Refining a nanobody against a DUF2288 family protein

The target was a DUF2288 family protein from Oligoflexus: MSQNPELELRPKLAAEVDIAPWSALVRHFAFGRVYVVRPPWDILDAALALHRDDKAAVQEAMTQKRLEQPHDEEVQAWVTTNANFDVLVISPFVLIQVQNDRQT

The starting nanobody, numbered sequentially along its chain, was: QVQLQESGGGLVQAGGSLRLSCAASGTIFSSDLMGWYRQAPGKEREFVATIGGVGMINYADSVKGRFTISRDNAKNTVYLQMNSLKPEDTAVYYCAVVLRSSLDFLYWGQGTQVTVSS

The two are predicted to dock like this:
């Protein structure tokens, strides 16, 4: 059995990941709360960094474009296709990852 | 409960500048999301800029490079420096906060009018 709740954080966050189409996310994008997670990060890497308030990891990821706001061009494509995303809320942020960008 | 008060709006010529301020009463932490939103007559309210913890800043594409958001946590105040203003920036500008502890609630200010004449 686990004796350290922090060692169980990643599985707990993984259980909270949902799948949602862009149409369900657009209001959060309109509020400026949406961040896209890009390889080599997966959505849990981002969630852990935010949960832990790891400023260095978050700033590095934003500099490397592994965590960033959606670009207008890709949002237009997502509106057209109503793409599905992995979604995880780490308040006040909504993290999304395109399903074909998942790490394997 | 948080209450927000905007100031700094007004009438300005195209190409000019304004600086908006938003003072918060109540407890605000540096990890809370604060931002600026605007609503022009007959349009939906749209996000302009947000600033969150760990330096997470977003801008709407329409204002990137012209507007700068900043915050002074000691004063519980967020600012929007607006440069190179265009007539299409004319709107009521609202300050808002999303508390880290409150997932889906925005607390809104009363709004301040910005009018950009050509």
């Amino acid at each position: 059995m686990s004796q350290n709740p922090e060692l169980e954080l990643r599985p707990k966050l993984a259980a909270e990941v949902d799948i949602a189409p862009w149409s369900a996310l657009v209001r959060h994008f309109a509020f400026g709360r949406v961040y896209v997670v890009r390889p080599p990060w997966d959505i849990l890497d981002a969630a852990l960094a935010l949960h832990r308030d790891d400023k260095a990891a978050v700033q590095e990821a934003m500099t490397q474009k592994r965590l960033e706001q959606p670009h207008d061009e890709e949002v237009q494509a997502w509106v057209t296709t109503n793409a599905n995303f992995d979604v995880l809320v780490i308040s006040p942020f909504v993290l999304i990852q395109v399903q074909n960008d998942r790490q394997t | 409960q948080v209450q927000l008060q905007e100031s700094g709006g007004g009438l300005v010529q195209a190409g000019g500048s304004l600086r908006l301020s938003c003072a918060a009463s109540g407890t605000i932490f540096s990890s809370d999301l604060m931002g600026w939103y605007r609503q022009a007559p007959g349009k939906e309210r749209e996000f302009v800029a947000t600033i969150g913890g760990v330096g997470m800043i977003n801008y709407a594409d329409s204002v990137k490079g012209r507007f700068t958001i900043s915050r002074d946590n000691a004063k519980n105040t967020v600012y929007l420096q607006m440069n190179s203003l265009k007539p299409e920036d004319t709107a009521v500008y609202y300050c808002a906060v999303v508390l880290r502890s409150s997932l889906d609630f925005l607390y809104w200010g009363q709004g301040t009018q910005v009018t950009v004449s050509s």

Every structure here was predicted, and every binding outcome was computed from those structures rather than measured.

The first round swapped T50S in the binder's CDR2, where Thr50 hydrogen-bonded to the backbone of target Gly32. The variant was predicted to bind worse and could not be placed reliably, so the starting sequence remained the working design. Serine keeps the hydroxyl but lacks threonine's methyl group, which may have helped orient it.

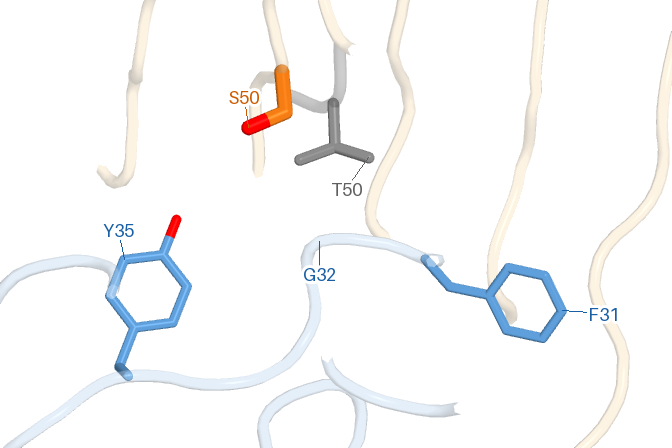
T50S near target Phe31, Gly32 and Tyr35, with the old side chain gray, the new one orange and target residues blue. Each close-up shows one of several predicted models, with close polar atoms joined by dashes; the discussion ignores those that don't recur across predictions.

Round two combined V54L, M56L, N58L and L106I. Val54 lay against target Asp53, Lys55 and Val58, and Met56 against target Tyr35, Val58 and Phe93. Asn58 hydrogen-bonded to target Gly32 and Tyr35, while Leu106 touched target Phe31. The result was a predicted gain, and all four swaps entered the working design. Leu54 now also reached target Leu50, Leu56 added target Met62, and Leu58 traded hydrogen bonds for packing against target Gly32, Arg33, Tyr35 and Gln69. Ile106 kept the same partner. Fuller nonpolar contact probably helped, though no single swap could be credited.

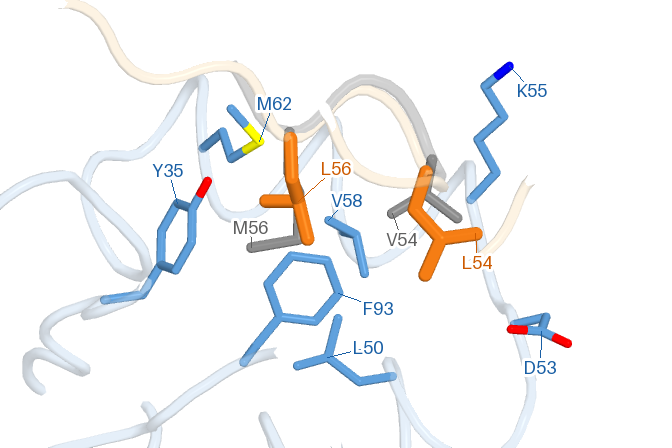
M56L and V54L among target Tyr35, Leu50, Val58, Met62 and Phe93.

Round three tried L33I, G52N and S101R. Leu33 rested on target Pro92, while Gly52 and Ser101 only grazed target Phe93 and Ser91, respectively. A large predicted loss followed, and the swaps were dropped. With no dependable model of the complex, the cause remained unclear.

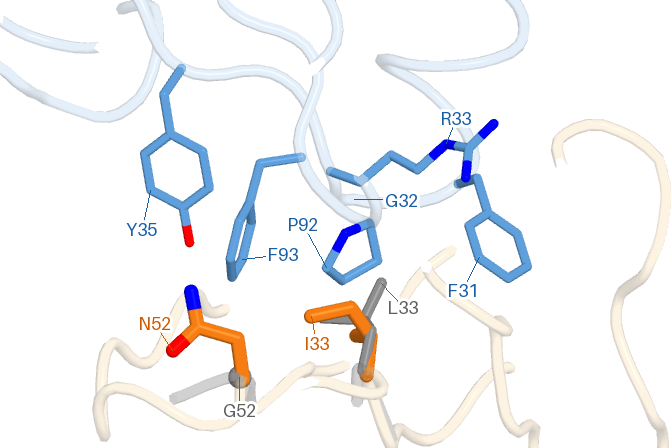
L33I and G52N overlaid on the earlier pose, near target Phe31, Pro92 and Phe93.

Round four made L54G, L56M, L58N and I106L, changing the three leucines spread across target Tyr35, Val58 and their neighbors, plus the isoleucine on target Phe31. This variant was predicted to bind far worse and was discarded, its position on the target uncertain. It differed from the starting nanobody only by glycine at 54, suggesting that a side chain there helped anchor CDR2.

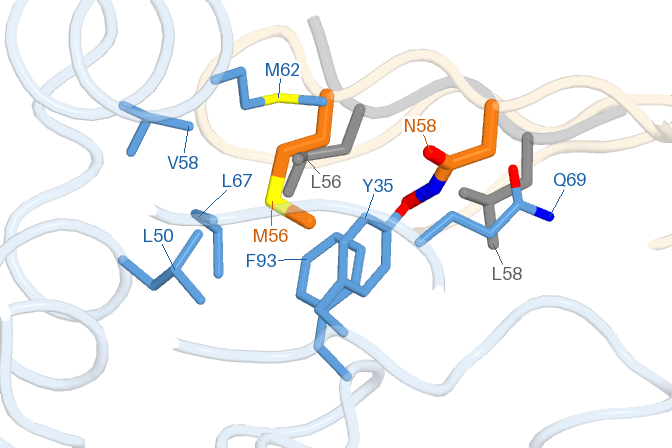
L56M and L58N beside target Tyr35, Met62, Gln69 and Phe93.

In round five, L54I altered the leucine touching target Leu50, Asp53, Lys55 and Val58. Predicted binding was about the same, and the working design kept leucine. Ile54 retained only target Asp53 and Lys55, but binder Leu56 picked up target Leu50, perhaps compensating.

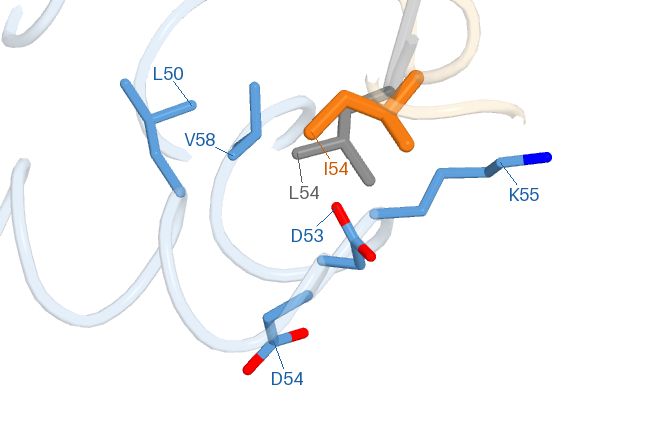
L54I beside target Leu50, Asp53, Lys55 and Val58.

Round six introduced G52F at a glycine that just brushed target Phe93. The predicted loss was large, and glycine stayed. No reliable binding arrangement emerged, possibly because an aromatic ring could not fit so close to the target.

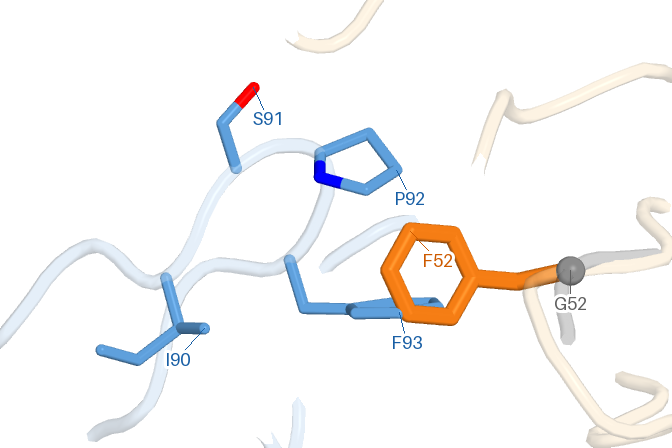
G52F overlaid on the earlier pose, near target Ser91, Pro92 and Phe93.

Round seven tested G55S, where the binder's glycine made only faint contact with target Met62. The variant was predicted to bind worse and was set aside. Serine merely skimmed target Gln59 and Met62, so the contacts explained little. The loop may favor a backbone shape that glycine adopts most easily.

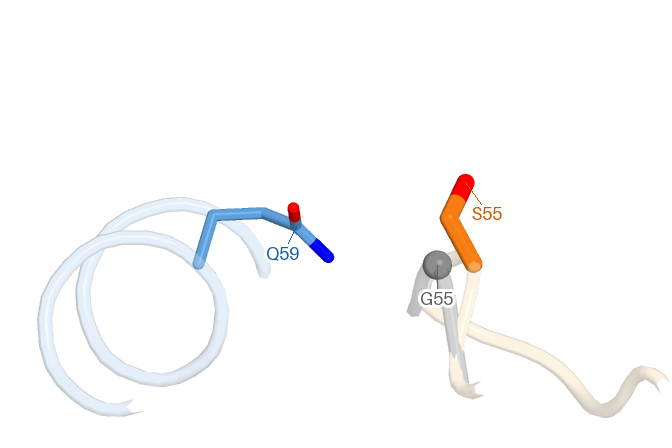
G55S beside target Gln59.

Round eight changed CDR3 with R100K, L103I and F105A. Arg100 formed a salt bridge with target Asp53 and lay against target Ser91 and Pro92. Leu103 touched target Val89 and Ser91 and made a backbone hydrogen bond to target Arg33, whereas Phe105 had no consistent partner. The trio was predicted to bind far better and joined the working design. Lys100 preserved the salt bridge, Ile103 packed against target Arg33, and both Ile103 and binder Leu99 gained backbone hydrogen bonds to target Ser91. The loop may have settled more snugly, but the swaps' separate contributions were unresolved.

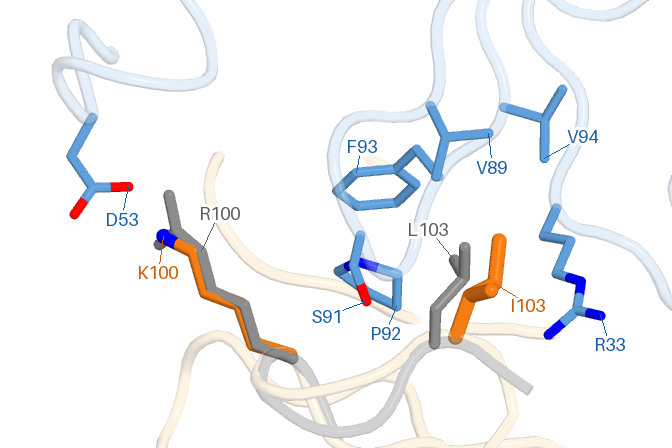
R100K and L103I near target Arg33, Asp53, Val89, Ser91 and Pro92.

Round nine made L56Y, replacing the leucine nestled among target Tyr35, Val58, Met62 and Phe93. It brought a large predicted loss and was not kept. The complex could not be modelled with confidence. A hydrophobic hollow that accommodated leucine or methionine was probably ill suited to a rigid ring with a polar tip.

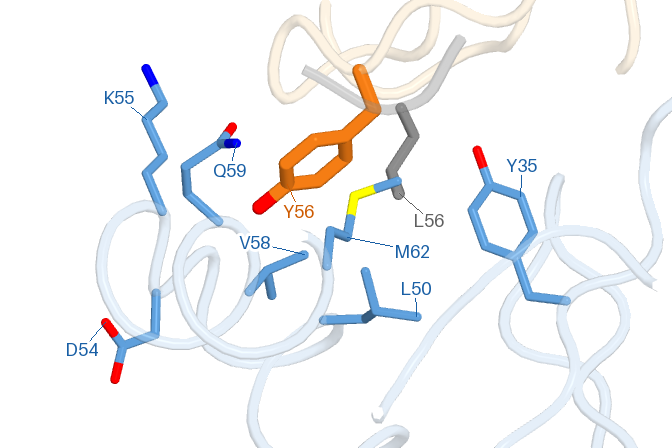
L56Y among target Tyr35, Leu50, Val58 and Met62.

Round ten combined D32I, V98Y and L99T. Asp32 grazed target Pro92, Val98 touched target Phe31 and Pro92, and Leu99 made its backbone bond to target Ser91. Predicted binding was far worse, leaving the working design unchanged. Ile32 found no steady partner, Tyr98 exchanged target Phe31 for Arg33, and Thr99 lacked the backbone bond. Nearby contacts vanished too, suggesting that the swaps together unseated CDR3.

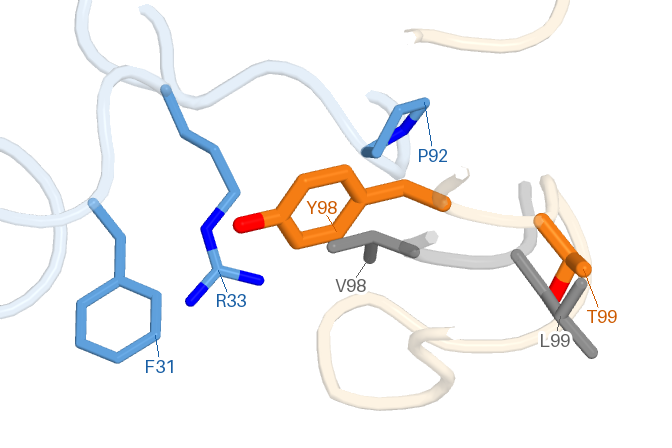
V98Y and L99T near target Phe31, Arg33 and Pro92.

In round eleven, G55F replaced the glycine lightly touching target Gln59 and Met62. The outcome was a predicted loss, so glycine remained. The ring packed against target Lys55 and Gln59, but the binder lost Lys100's salt bridge and Leu99's backbone bond. As with serine, removing glycine may have strained the loop, a cost that extra local contact did not repay.

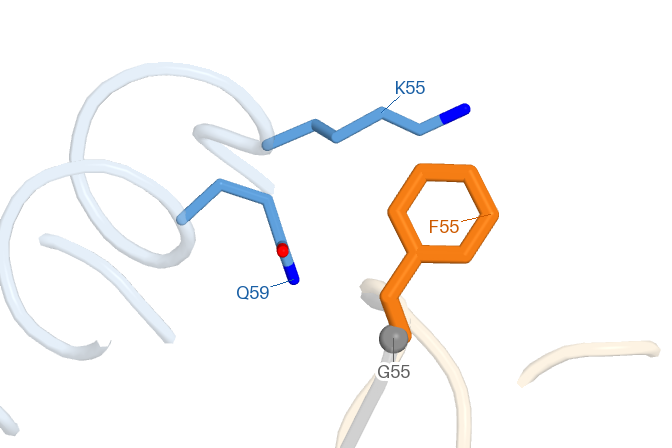
G55F beside target Lys55 and Gln59.

Round twelve tried V98S at the valine touching target Phe31 and Pro92. This variant was predicted to bind better and became the working design. Ser98 stayed against target Phe31 and added a hydrogen bond to target Arg33. Binder Leu33 also reached that phenylalanine, and Gly55 gained a backbone bond to target Gln59. A small hydroxyl side chain likely suited a tight spot beside a charged arginine.

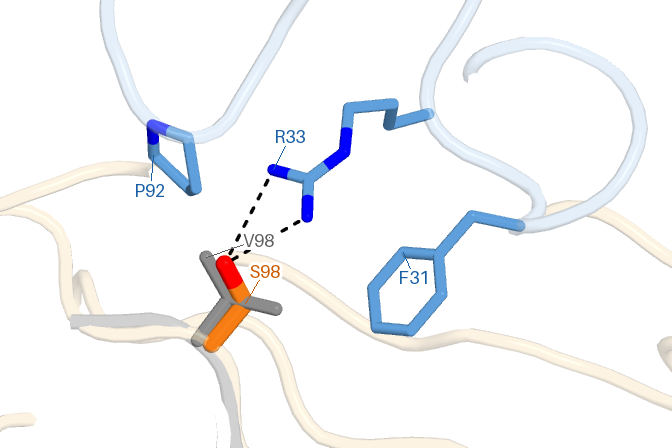
V98S beside target Phe31, Arg33 and Pro92.

Round thirteen brought G53P, L56P and Y59S. Gly53 skimmed target Phe93, Leu56 filled its hydrophobic hollow, and Tyr59 made a backbone hydrogen bond to target Gln69. Predicted binding was essentially unchanged, and none was carried forward. Pro53 packed against target Pro92 and Phe93, while Pro56 and Ser59 kept their predecessors' contacts. Binder Leu54 lost its hold on target Val58 and Gln59, perhaps cancelling the added packing.

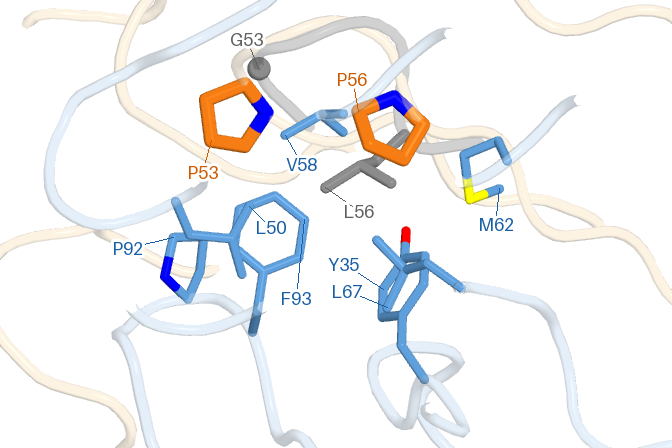
L56P and G53P near target Tyr35, Val58, Met62, Pro92 and Phe93.

Round fourteen swapped I106R, where isoleucine leaned on target Phe31. A large predicted loss ruled it out. Arg106 still touched the ring but sat close to target Arg33, so repulsion between positive charges was a likely cause.

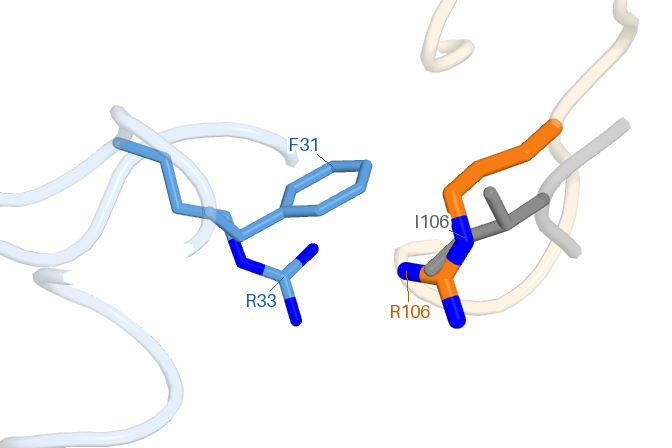
I106R beside target Phe31 and Arg33.

Round fifteen joined Y59H, S98F and I106L. Tyr59 had its backbone bond to target Gln69, Ser98 hydrogen-bonded to target Arg33, and both Ser98 and Ile106 touched target Phe31. The variant was predicted to bind far worse and was dropped. His59 and Leu106 kept the old contacts, but Phe98 replaced the hydrogen bond with packing, and binder Leu33 lost target Phe31. Crowding at 98 would fit both this result and round ten, although neither isolated it.

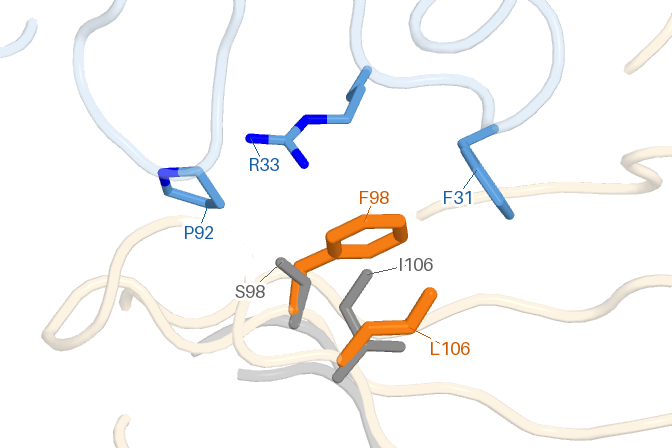
S98F and I106L near target Phe31, Arg33 and Pro92.

Round sixteen made L54G, L56M, L58N and K100R. The three leucines covered the patch around target Tyr35, Leu50 and Val58, and Lys100 paired with target Asp53. The predicted loss was large, and the working design stood. Gly54 made only glancing contacts, Met56 exchanged target Met62 for Leu50 and Leu67, and Asn58 hydrogen-bonded to target Tyr35 and Gln69. Arg100 lacked the salt bridge, though arginine had formed it earlier. Lost CDR2 packing probably contributed, echoing round four.

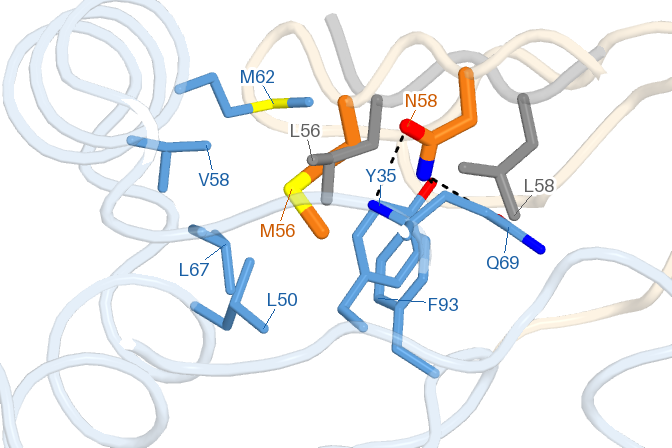
L56M and L58N among target Tyr35, Leu50, Leu67 and Gln69.

The best design overall came from round twelve and carried V54L, M56L, N58L, V98S, R100K, L103I, F105A and L106I. It had a confidently modelled interface and was predicted to bind far better than the start. Its sequence was: QVQLQESGGGLVQAGGSLRLSCAASGTIFSSDLMGWYRQAPGKEREFVATIGGLGLILYADSVKGRFTISRDNAKNTVYLQMNSLKPEDTAVYYCAVSLKSSIDAIYWGQGTQVTVSS

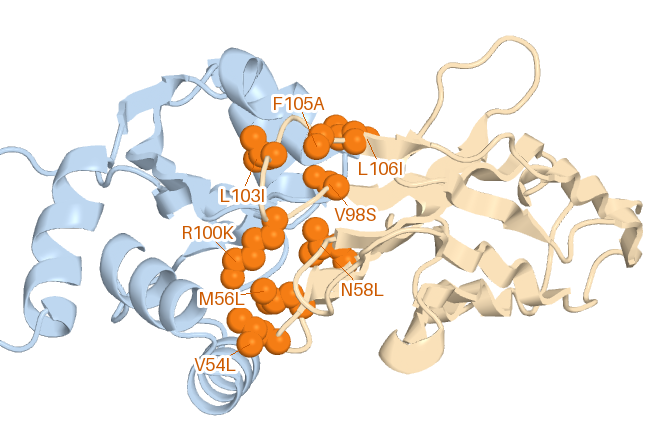
The final complex, with the target pale blue, the binder pale orange and side chains that differ from the start as orange spheres.

Against this target, the predictions favored aliphatic side chains at binder positions 54, 56 and 58, covering target Tyr35, Leu50, Val58, Met62 and Phe93. Leucine served at all three, with isoleucine tolerated at 54 and, in one combination, proline at 56. The favored design surrounded target Phe31 with binder Leu33, Tyr37, Phe47, Ile106 and Trp108. Its polar links included Thr50 to the backbone of target Gly32, a small hydroxyl residue at 98 to target Arg33, and a positive residue at 100 to target Asp53, best modelled as lysine alongside Ile103 and Ala105. The predictions disfavored serine at 50, bulk at 52, replacing Gly55, tyrosine at 56 and positive charge at 106. On the less direct evidence of combined swaps, they also argued against glycine at 54 and aromatic rings at 98.